Student: The target is small ribosomal subunit protein bS20 from Verrucomicrobiota: MANTRSALKNIRKNKTRYAQNRAISSRLKTLEKRFLSSVEDKNKDDAISHAASFISALEKSGKRNMAHINKISRKKSRCSALISGI

The starting nanobody, numbered sequentially along its chain, is: DVQLVESGGGLVQPGGSLRLSCAASGRTSFISVVGWFRQAPGKEREFVVAINRRGGTTDAVSLEGRFTISRDNAKNTVYLQINSLRPEDTAVYYCASKRSIDDDLSDDPDDYDYWGQGTLVTVSS

Co-folded model of the target and the binder:
Amino acid sequence: MANTRSALKNIRKNKTRYAQNRAISSRLKTLEKRFLSSVEDKNKDDAISHAASFISALEKSGKRNMAHINKISRKKSRCSALISGI
Amino acid sequence: DVQLVESGGGLVQPGGSLRLSCAASGRTSFISVVGWFRQAPGKEREFVVAINRRGGTTDAVSLEGRFTISRDNAKNTVYLQINSLRPEDTAVYYCASKRSIDDDLSDDPDDYDYWGQGTLVTVSS
């Protein structure tokens, strides 16, 4: 069991990092859920509005390093693709 | 808004195999990851294996590849094939799902949004 955490570094977390990320993740999860629900309901106007809220919260939550900026860009692209499929 | 129902549990002999199913219903369009966890009596819930929408998988290294996950999107069902069963595999097996816009795999139960009620696998000693 000890090697599972060492071998799975991408899944590793520590207690302090977990606590800090939990509050941010809960807010972002709520916004993502609203966006996904509006896509499922085929409500394009709501989907656009909820995507804007979700991405804005992602950008405000974040560090300014290049890895985070690229992650946000990928999420923006995914949101746009989902909206286009409505 | 997502319901998960596990099935396929039962009593098996050591060395045997079993296939568990997890049928999803409700708002399933954005289930991005499905995972299997297990919990033996008196122990913490333990990660087994997960699959994402693109077919990528990750499993607990300690299980030595004996647990294989697959997905049938037409049936909204995920399968767990358990081979070379051992008495220590005796547990309640839970299906869990994550709804999100990305496909990031996770072994952390706190990342999963919906949980089934479990199916019991008993391996005779």

Tutor: Every structure and outcome here is a model's prediction, not a laboratory measurement.

Student: What happens when the binder's CDR3 takes Asp108 to Glu and Asp113 to Lys?

Tutor: The modelled interaction gets much weaker, with no reliable pose. Asp108 has no stable contact, but Asp113 forms a salt bridge with target Lys29, which lysine would plausibly repel. The starting design remains the template.

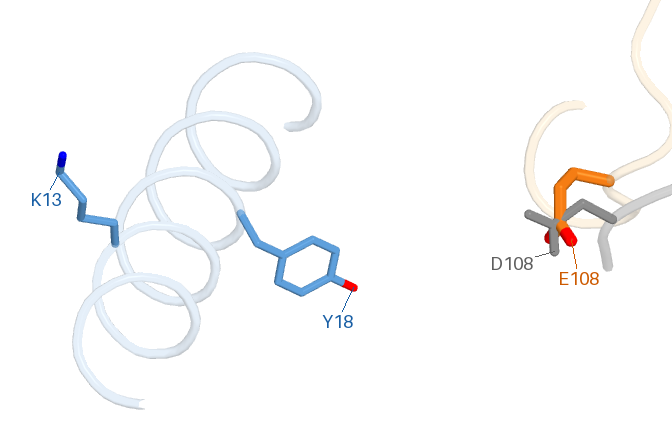
Asp108 to Glu near target Lys13 and Tyr18, with the old side chain gray, the new one orange and target residues blue. Here and below, any dashes link polar atoms that lie close in one sampled model; the description keeps to bonds found in a majority of the models.

Student: And Ile101 to Val with Asp110 to Phe, also in CDR3?

Tutor: Predicted affinity is higher, and this becomes the template. Valine keeps isoleucine's place against target Glu32, Phe35, Leu36 and Lys75, losing Phe54 but adding packing and a backbone hydrogen bond with Arg78. Asp110 only grazes the target, whereas phenylalanine lies against its Arg22, Ser25 and Ser26 and makes a backbone hydrogen bond with Lys29. Either substitution could be responsible.

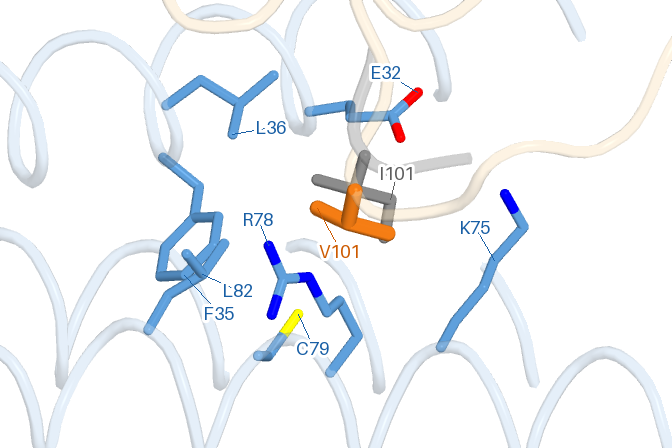
Ile101 to Val among target Glu32, Phe35, Leu36, Lys75 and Arg78.

Student: What about Phe30 to Leu in CDR1, with Phe110 to Ser?

Tutor: The calculation disfavors this step. Leucine retains target Leu36 and Leu82 but loses Val39 and Glu40. Serine keeps the backbone bond to target Lys29 without the ring's packing, so reduced surface coverage may be the cost.

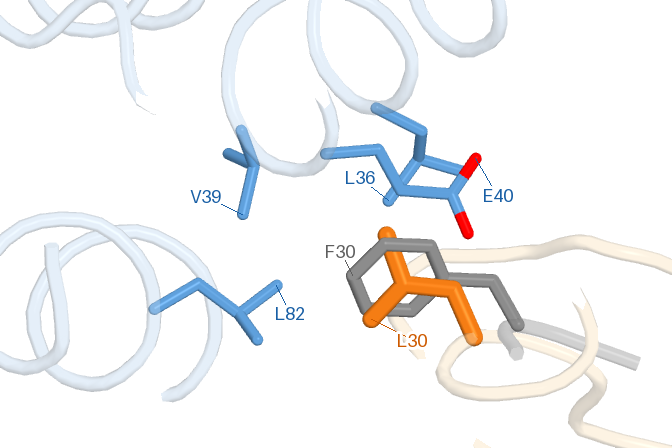
Phe30 to Leu beside target Leu36, Val39, Glu40 and Leu82.

Student: Suppose CDR3 takes Arg99 to Phe and Asp113 to Asn.

Tutor: That is predicted to boost binding, and both substitutions join the template. Surprisingly, Arg99 gives up its salt bridge to target Glu40, and Asp113 those to Lys29 and Lys33, for only light contacts. However, binder Ser100 gains a hydrogen bond to target Lys75, Tyr112 gains a backbone bond to Lys29, and binder Arg53 no longer sits close to the like-charged Arg78. The loops may simply settle better.

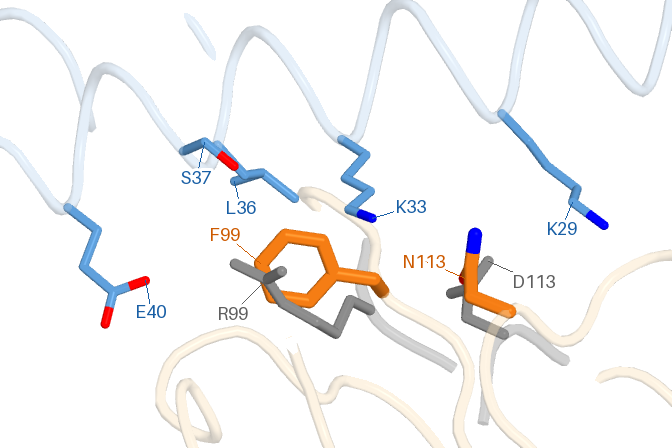
Arg99 to Phe and Asp113 to Asn near target Lys29, Lys33, Leu36 and Glu40.

Student: How do Phe99 to Ile and Ser100 to Val fare?

Tutor: Predicted affinity is far lower, and the model cannot place the binder confidently. Ser100 hydrogen-bonds to target Glu32 and Lys75, and valine has no hydroxyl to offer. Adjacent branched residues might also distort the loop.

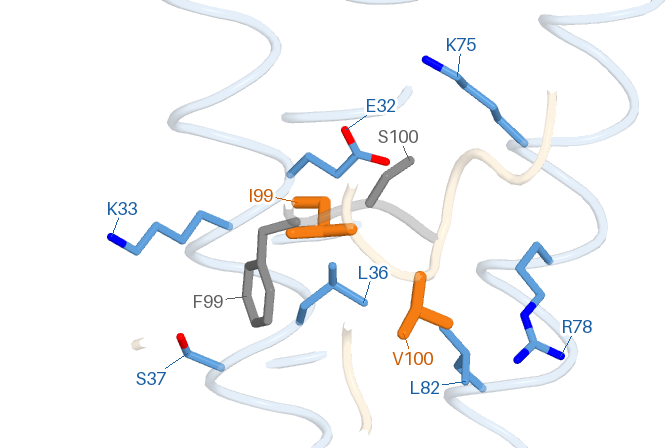
Ser100 to Val and Phe99 to Ile near target Glu32, Lys33, Leu36 and Lys75.

Student: Next, Ser29 to Lys in CDR1 and Asp102 to Gln in CDR3?

Tutor: These are predicted to diminish binding sharply. Ser29's hydrogen bond to target Glu40 gives way to a lysine near the target's positive Lys42. Glutamine still rests on target Lys75 but loses aspartate's salt bridge. Both changes probably worsen the charge match.

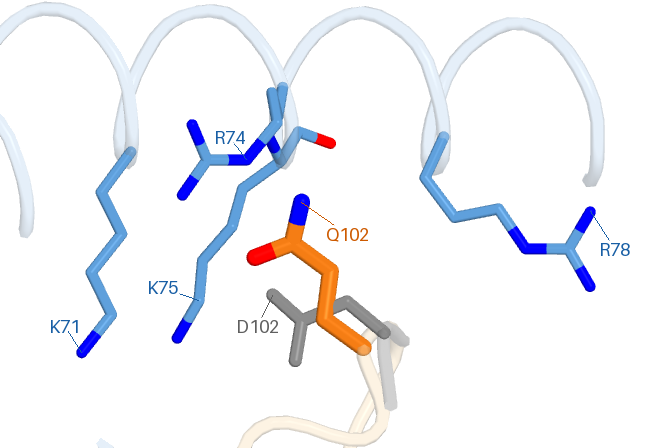
Asp102 to Gln beside target Lys71, Arg74, Lys75 and Arg78.

Student: What do Phe99 to Trp and Phe110 to Tyr do?

Tutor: The modelled interaction gets weaker. Tryptophan makes fuller contact than phenylalanine, against target Lys33, Leu36 and Ser37. Tyrosine, though, keeps Arg22 and Lys29 while losing the target's Ser25 and Ser26, perhaps because its hydroxyl displaces the ring.

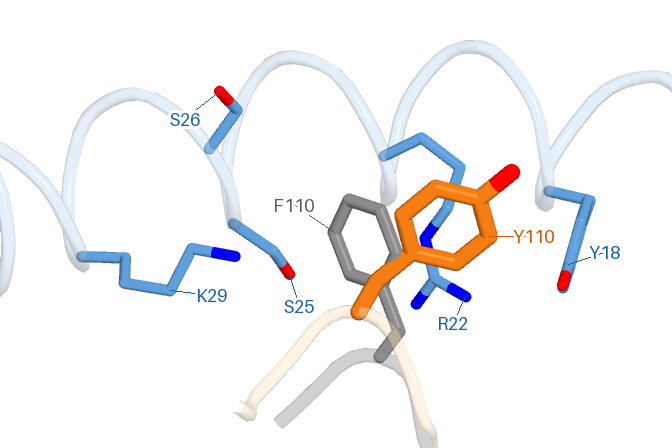
Phe110 to Tyr near target Arg22, Ser25, Ser26 and Lys29.

Student: And Phe30 to Leu with Thr58 to Asp in CDR2?

Tutor: This pair is favored by the calculation and becomes the template. Leucine contacts target Leu36 and Glu40 but lacks phenylalanine's reach to Val39 and Leu82, and neither residue at 58 touches the target consistently. Binder Asp102 gains packing on target Arg74 while nearing the negative Glu32, and some polar contacts disappear. The contacts don't clearly explain the gain, though added negative charge might suit this basic target.

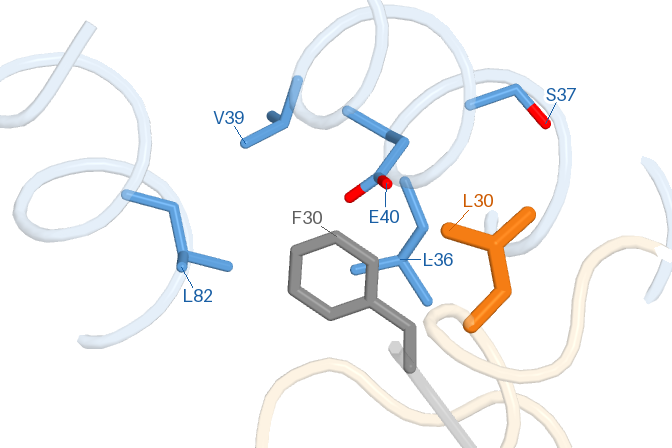
Phe30 to Leu near target Leu36, Val39, Glu40 and Leu82.

Student: What follows from Phe99 to Arg with Tyr112 to Asp in CDR3?

Tutor: Predicted affinity falls steeply. Phe99 now rests on target Lys33, while arginine bridges to Glu40 and contacts Leu36 and Ser37. Asp112 meets target Lys33 in place of tyrosine's backbone bond to Lys29. The pose shifts, CDR1 loses contacts, and binder Arg27 and Arg53 approach positive target residues, apparently outweighing the restored bridge.

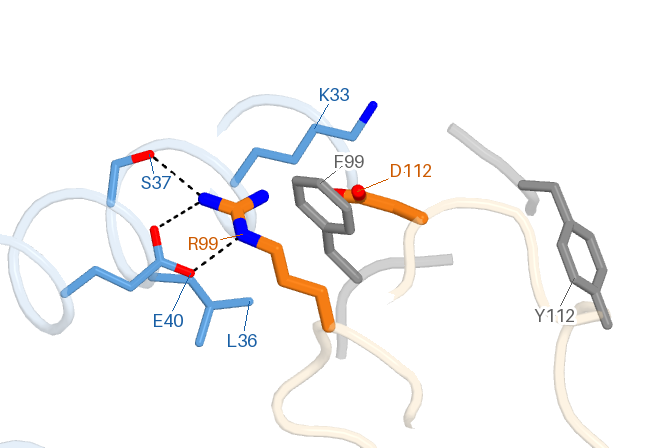
Phe99 to Arg and Tyr112 to Asp near target Lys33, Leu36, Ser37 and Glu40.

Student: How about Asp111 to Ile and Tyr114 to Lys, at the end of CDR3?

Tutor: The calculation strongly disfavors them. Asp111's faint contact with target Lys29 vanishes, as does Tyr114's hydrogen bond to Lys33, and the new lysine merely brushes Glu40. The binder shifts, plausibly because a more positive loop suits those target lysines poorly.

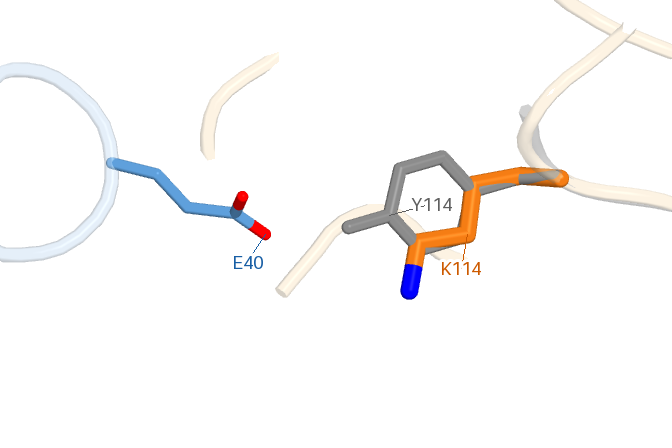
Tyr114 to Lys near target Glu40, with the old binder laid onto the new pose.

Student: And Phe99 to Glu with Tyr114 to Phe?

Tutor: The modelled interaction gets weaker. Glutamate lies against target Lys33 as phenylalanine does, with no salt bridge. Phe114 also contacts that lysine but lacks the hydroxyl for tyrosine's hydrogen bond, a possible cost. Binder Asp102 loses target Arg74, although Asp104 picks it up.

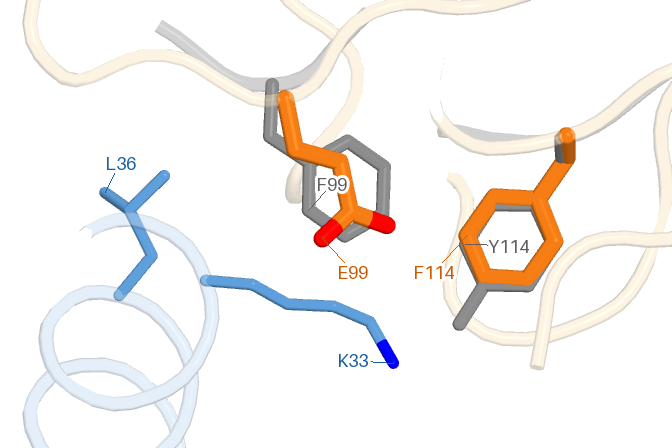
Phe99 to Glu and Tyr114 to Phe near target Lys33 and Leu36, with the old binder laid onto the new pose.

Student: What if Tyr114 to Phe comes with Val101 to Ala?

Tutor: Predicted affinity is much lower. Phe114 again trades a hydrogen bond for packing. Alanine keeps the backbone bonds to target Glu32 and Arg78 but loses all of valine's packing, including on Phe35, Leu36 and Leu82. The drop exceeds the previous step's, suggesting that this hydrophobic pocket needs filling.

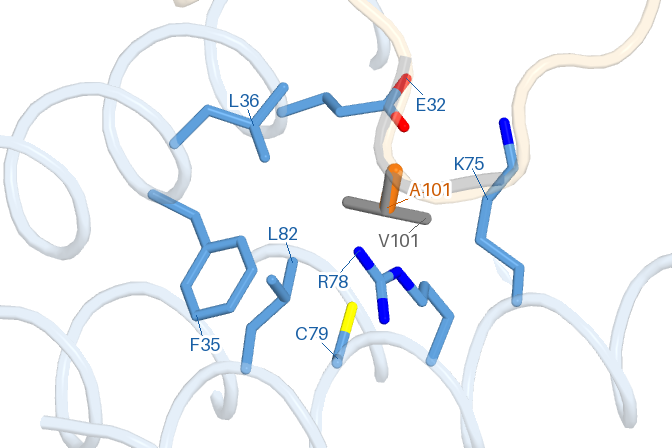
Val101 to Ala among target Glu32, Phe35, Leu36, Arg78 and Leu82.

Student: Then Phe99 to Leu and Val101 to Thr?

Tutor: They are predicted to diminish binding greatly, and no dependable pose emerges. Threonine resembles valine in shape but would put a hydroxyl into that nonpolar pocket. Replacing the ring against target Lys33 may contribute too.

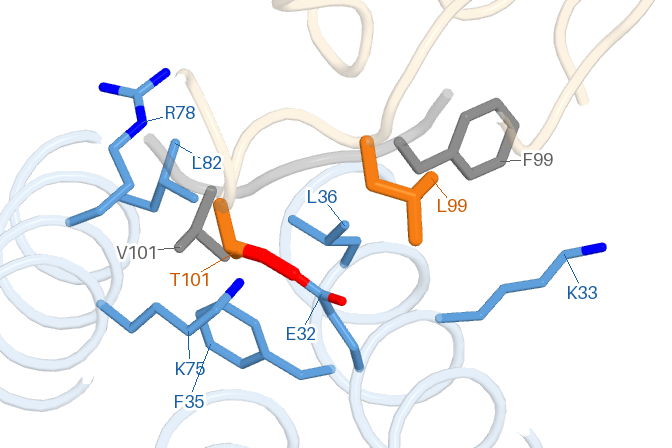
Val101 to Thr and Phe99 to Leu near target Lys33, Phe35, Leu36 and Leu82.

Student: What comes of Leu30 to Tyr with Phe110 to Tyr?

Tutor: The modelled interaction gets far weaker. Tyr30 keeps target Leu36 and exchanges Glu40 for Ser37. Tyr110 holds only target Arg22, losing both serines and the backbone bond to Lys29. That again hints at a poor fit for tyrosine at 110, though it is never changed alone.

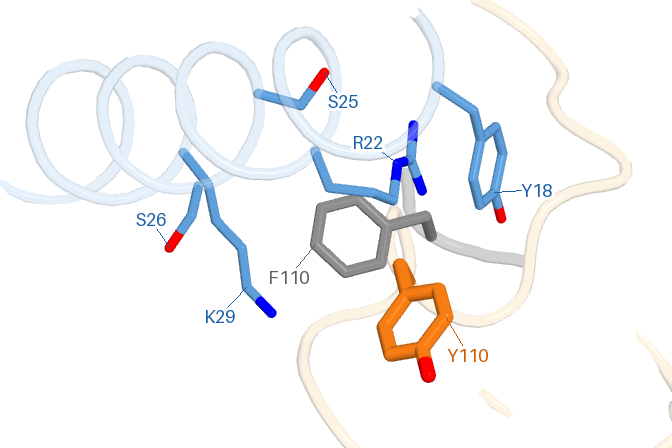
Phe110 to Tyr beside target Arg22, Ser25, Ser26 and Lys29.

Student: And Leu30 to Glu with Tyr112 to Met?

Tutor: This step is heavily disfavored by the calculation. Glutamate keeps target Leu36 but loses Glu40, which may repel it. Methionine preserves the backbone bond to target Lys29, yet binder Phe110 loses Arg22 and Lys29, so Tyr112 might help position that ring.

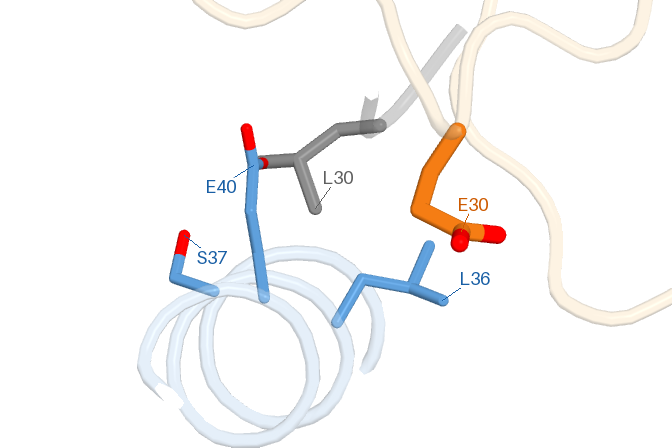
Leu30 to Glu near target Leu36, Ser37 and Glu40.

Student: What about Asn113 to Lys with Tyr114 to Lys?

Tutor: Predicted affinity is far lower, and the binder adopts a different pose. Lys113 bridges to target Glu40 instead of skimming Lys29, while Lys114 loses the bond to Lys33 and finds no lasting partner. Repulsion from those target lysines is a likely cause.

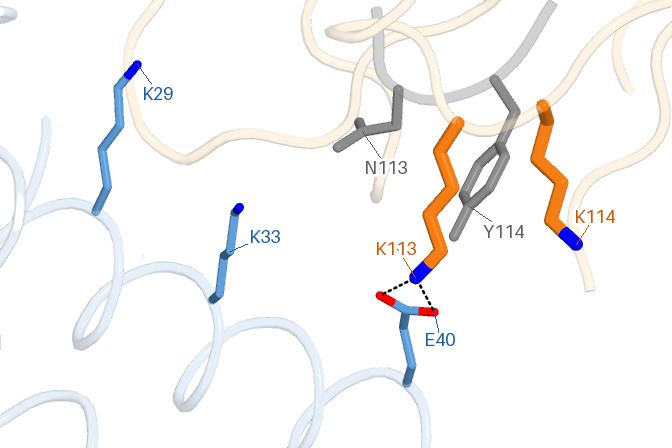
Asn113 to Lys and Tyr114 to Lys with target Lys29, Lys33 and Glu40.

Student: How do Ser100 to Tyr and Asp104 to Asn in CDR3 turn out?

Tutor: The modelled interaction gets much weaker, without a trustworthy pose. Both original residues engage target Lys75, serine by a hydrogen bond and aspartate by a salt bridge. Tyrosine may be too bulky there, and asparagine lacks the charge.

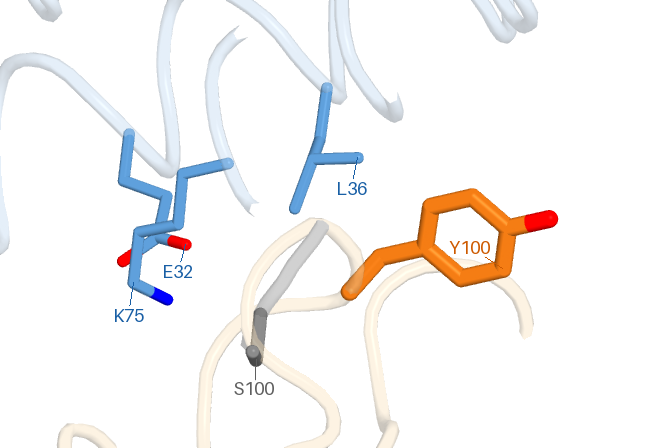
Ser100 to Tyr near target Glu32, Leu36 and Lys75, with the variant laid onto the earlier design's pose.

Student: And Asp102 to Met with Tyr112 to Ser?

Tutor: These are predicted to diminish binding substantially. Methionine lies along target Arg74, Lys75 and Arg78 but cannot make aspartate's salt bridges to Arg74 and Lys75. Serine keeps the backbone bond to target Lys29, but binder Phe110 again loses Arg22 and Lys29, supporting a bracing role for Tyr112.

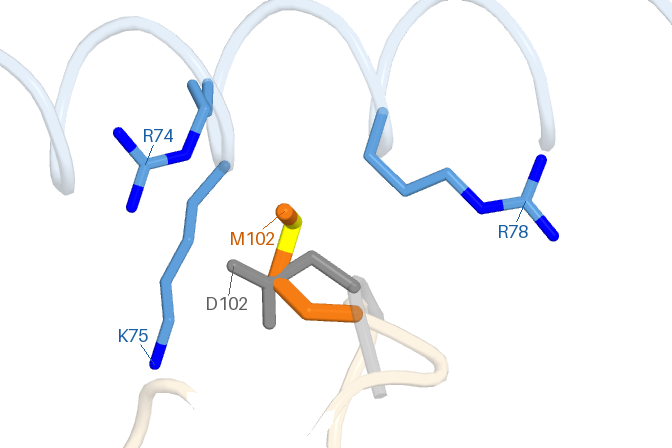
Asp102 to Met beside target Arg74, Lys75 and Arg78.

Student: Which design comes out best overall?

Tutor: The template carrying Phe30 to Leu, Thr58 to Asp, Arg99 to Phe, Ile101 to Val, Asp110 to Phe and Asp113 to Asn. Its predicted affinity is far higher than the start's, and its interface is confidently modelled. Its sequence is: DVQLVESGGGLVQPGGSLRLSCAASGRTSLISVVGWFRQAPGKEREFVVAINRRGGTDDAVSLEGRFTISRDNAKNTVYLQINSLRPEDTAVYYCASKFSVDDDLSDDPFDYNYWGQGTLVTVSS

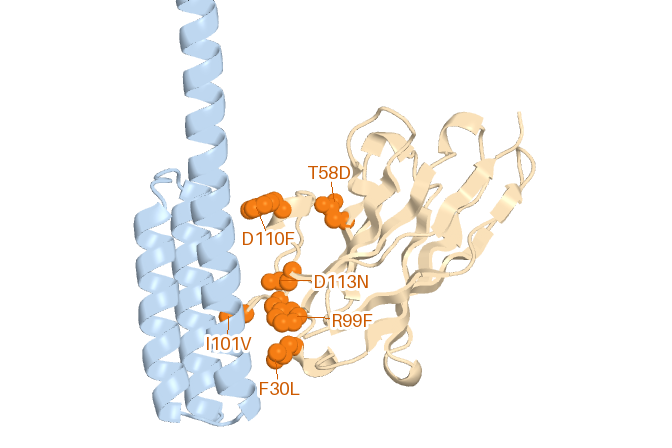
The whole final complex, with the target pale blue, the binder pale orange and side chains that differ from the start as orange spheres.

Student: So what does this target want from a binder?

Tutor: The substitutions come in pairs, so individual preferences are inferences. The predictions favor a CDR3 that covers the target's helices, with hydrophobic Val101 in the pocket of target Phe35, Leu36 and Leu82, and Phe110 against target Arg22, Ser25 and Ser26, apparently braced by Tyr112. They favor a small, polar Ser100 and acidic Asp102 and Asp104 at the target's Arg74 and Lys75 patch, with Asp108 facing Arg22. Binder Phe99 and the hydrogen-bonding Tyr114 suit target Lys33. In CDR1, Arg27 pairs with target Asp41, Ser29 bonds to Glu40, and nonpolar Leu30 covers Leu36.

They disfavor designs that put lysine at binder positions 29, 113 or 114, neutralize 102 or 104, enlarge 100, make 101 smaller or polar, or replace Phe110 or Tyr112. An extra salt bridge is not enough when the surrounding fit suffers.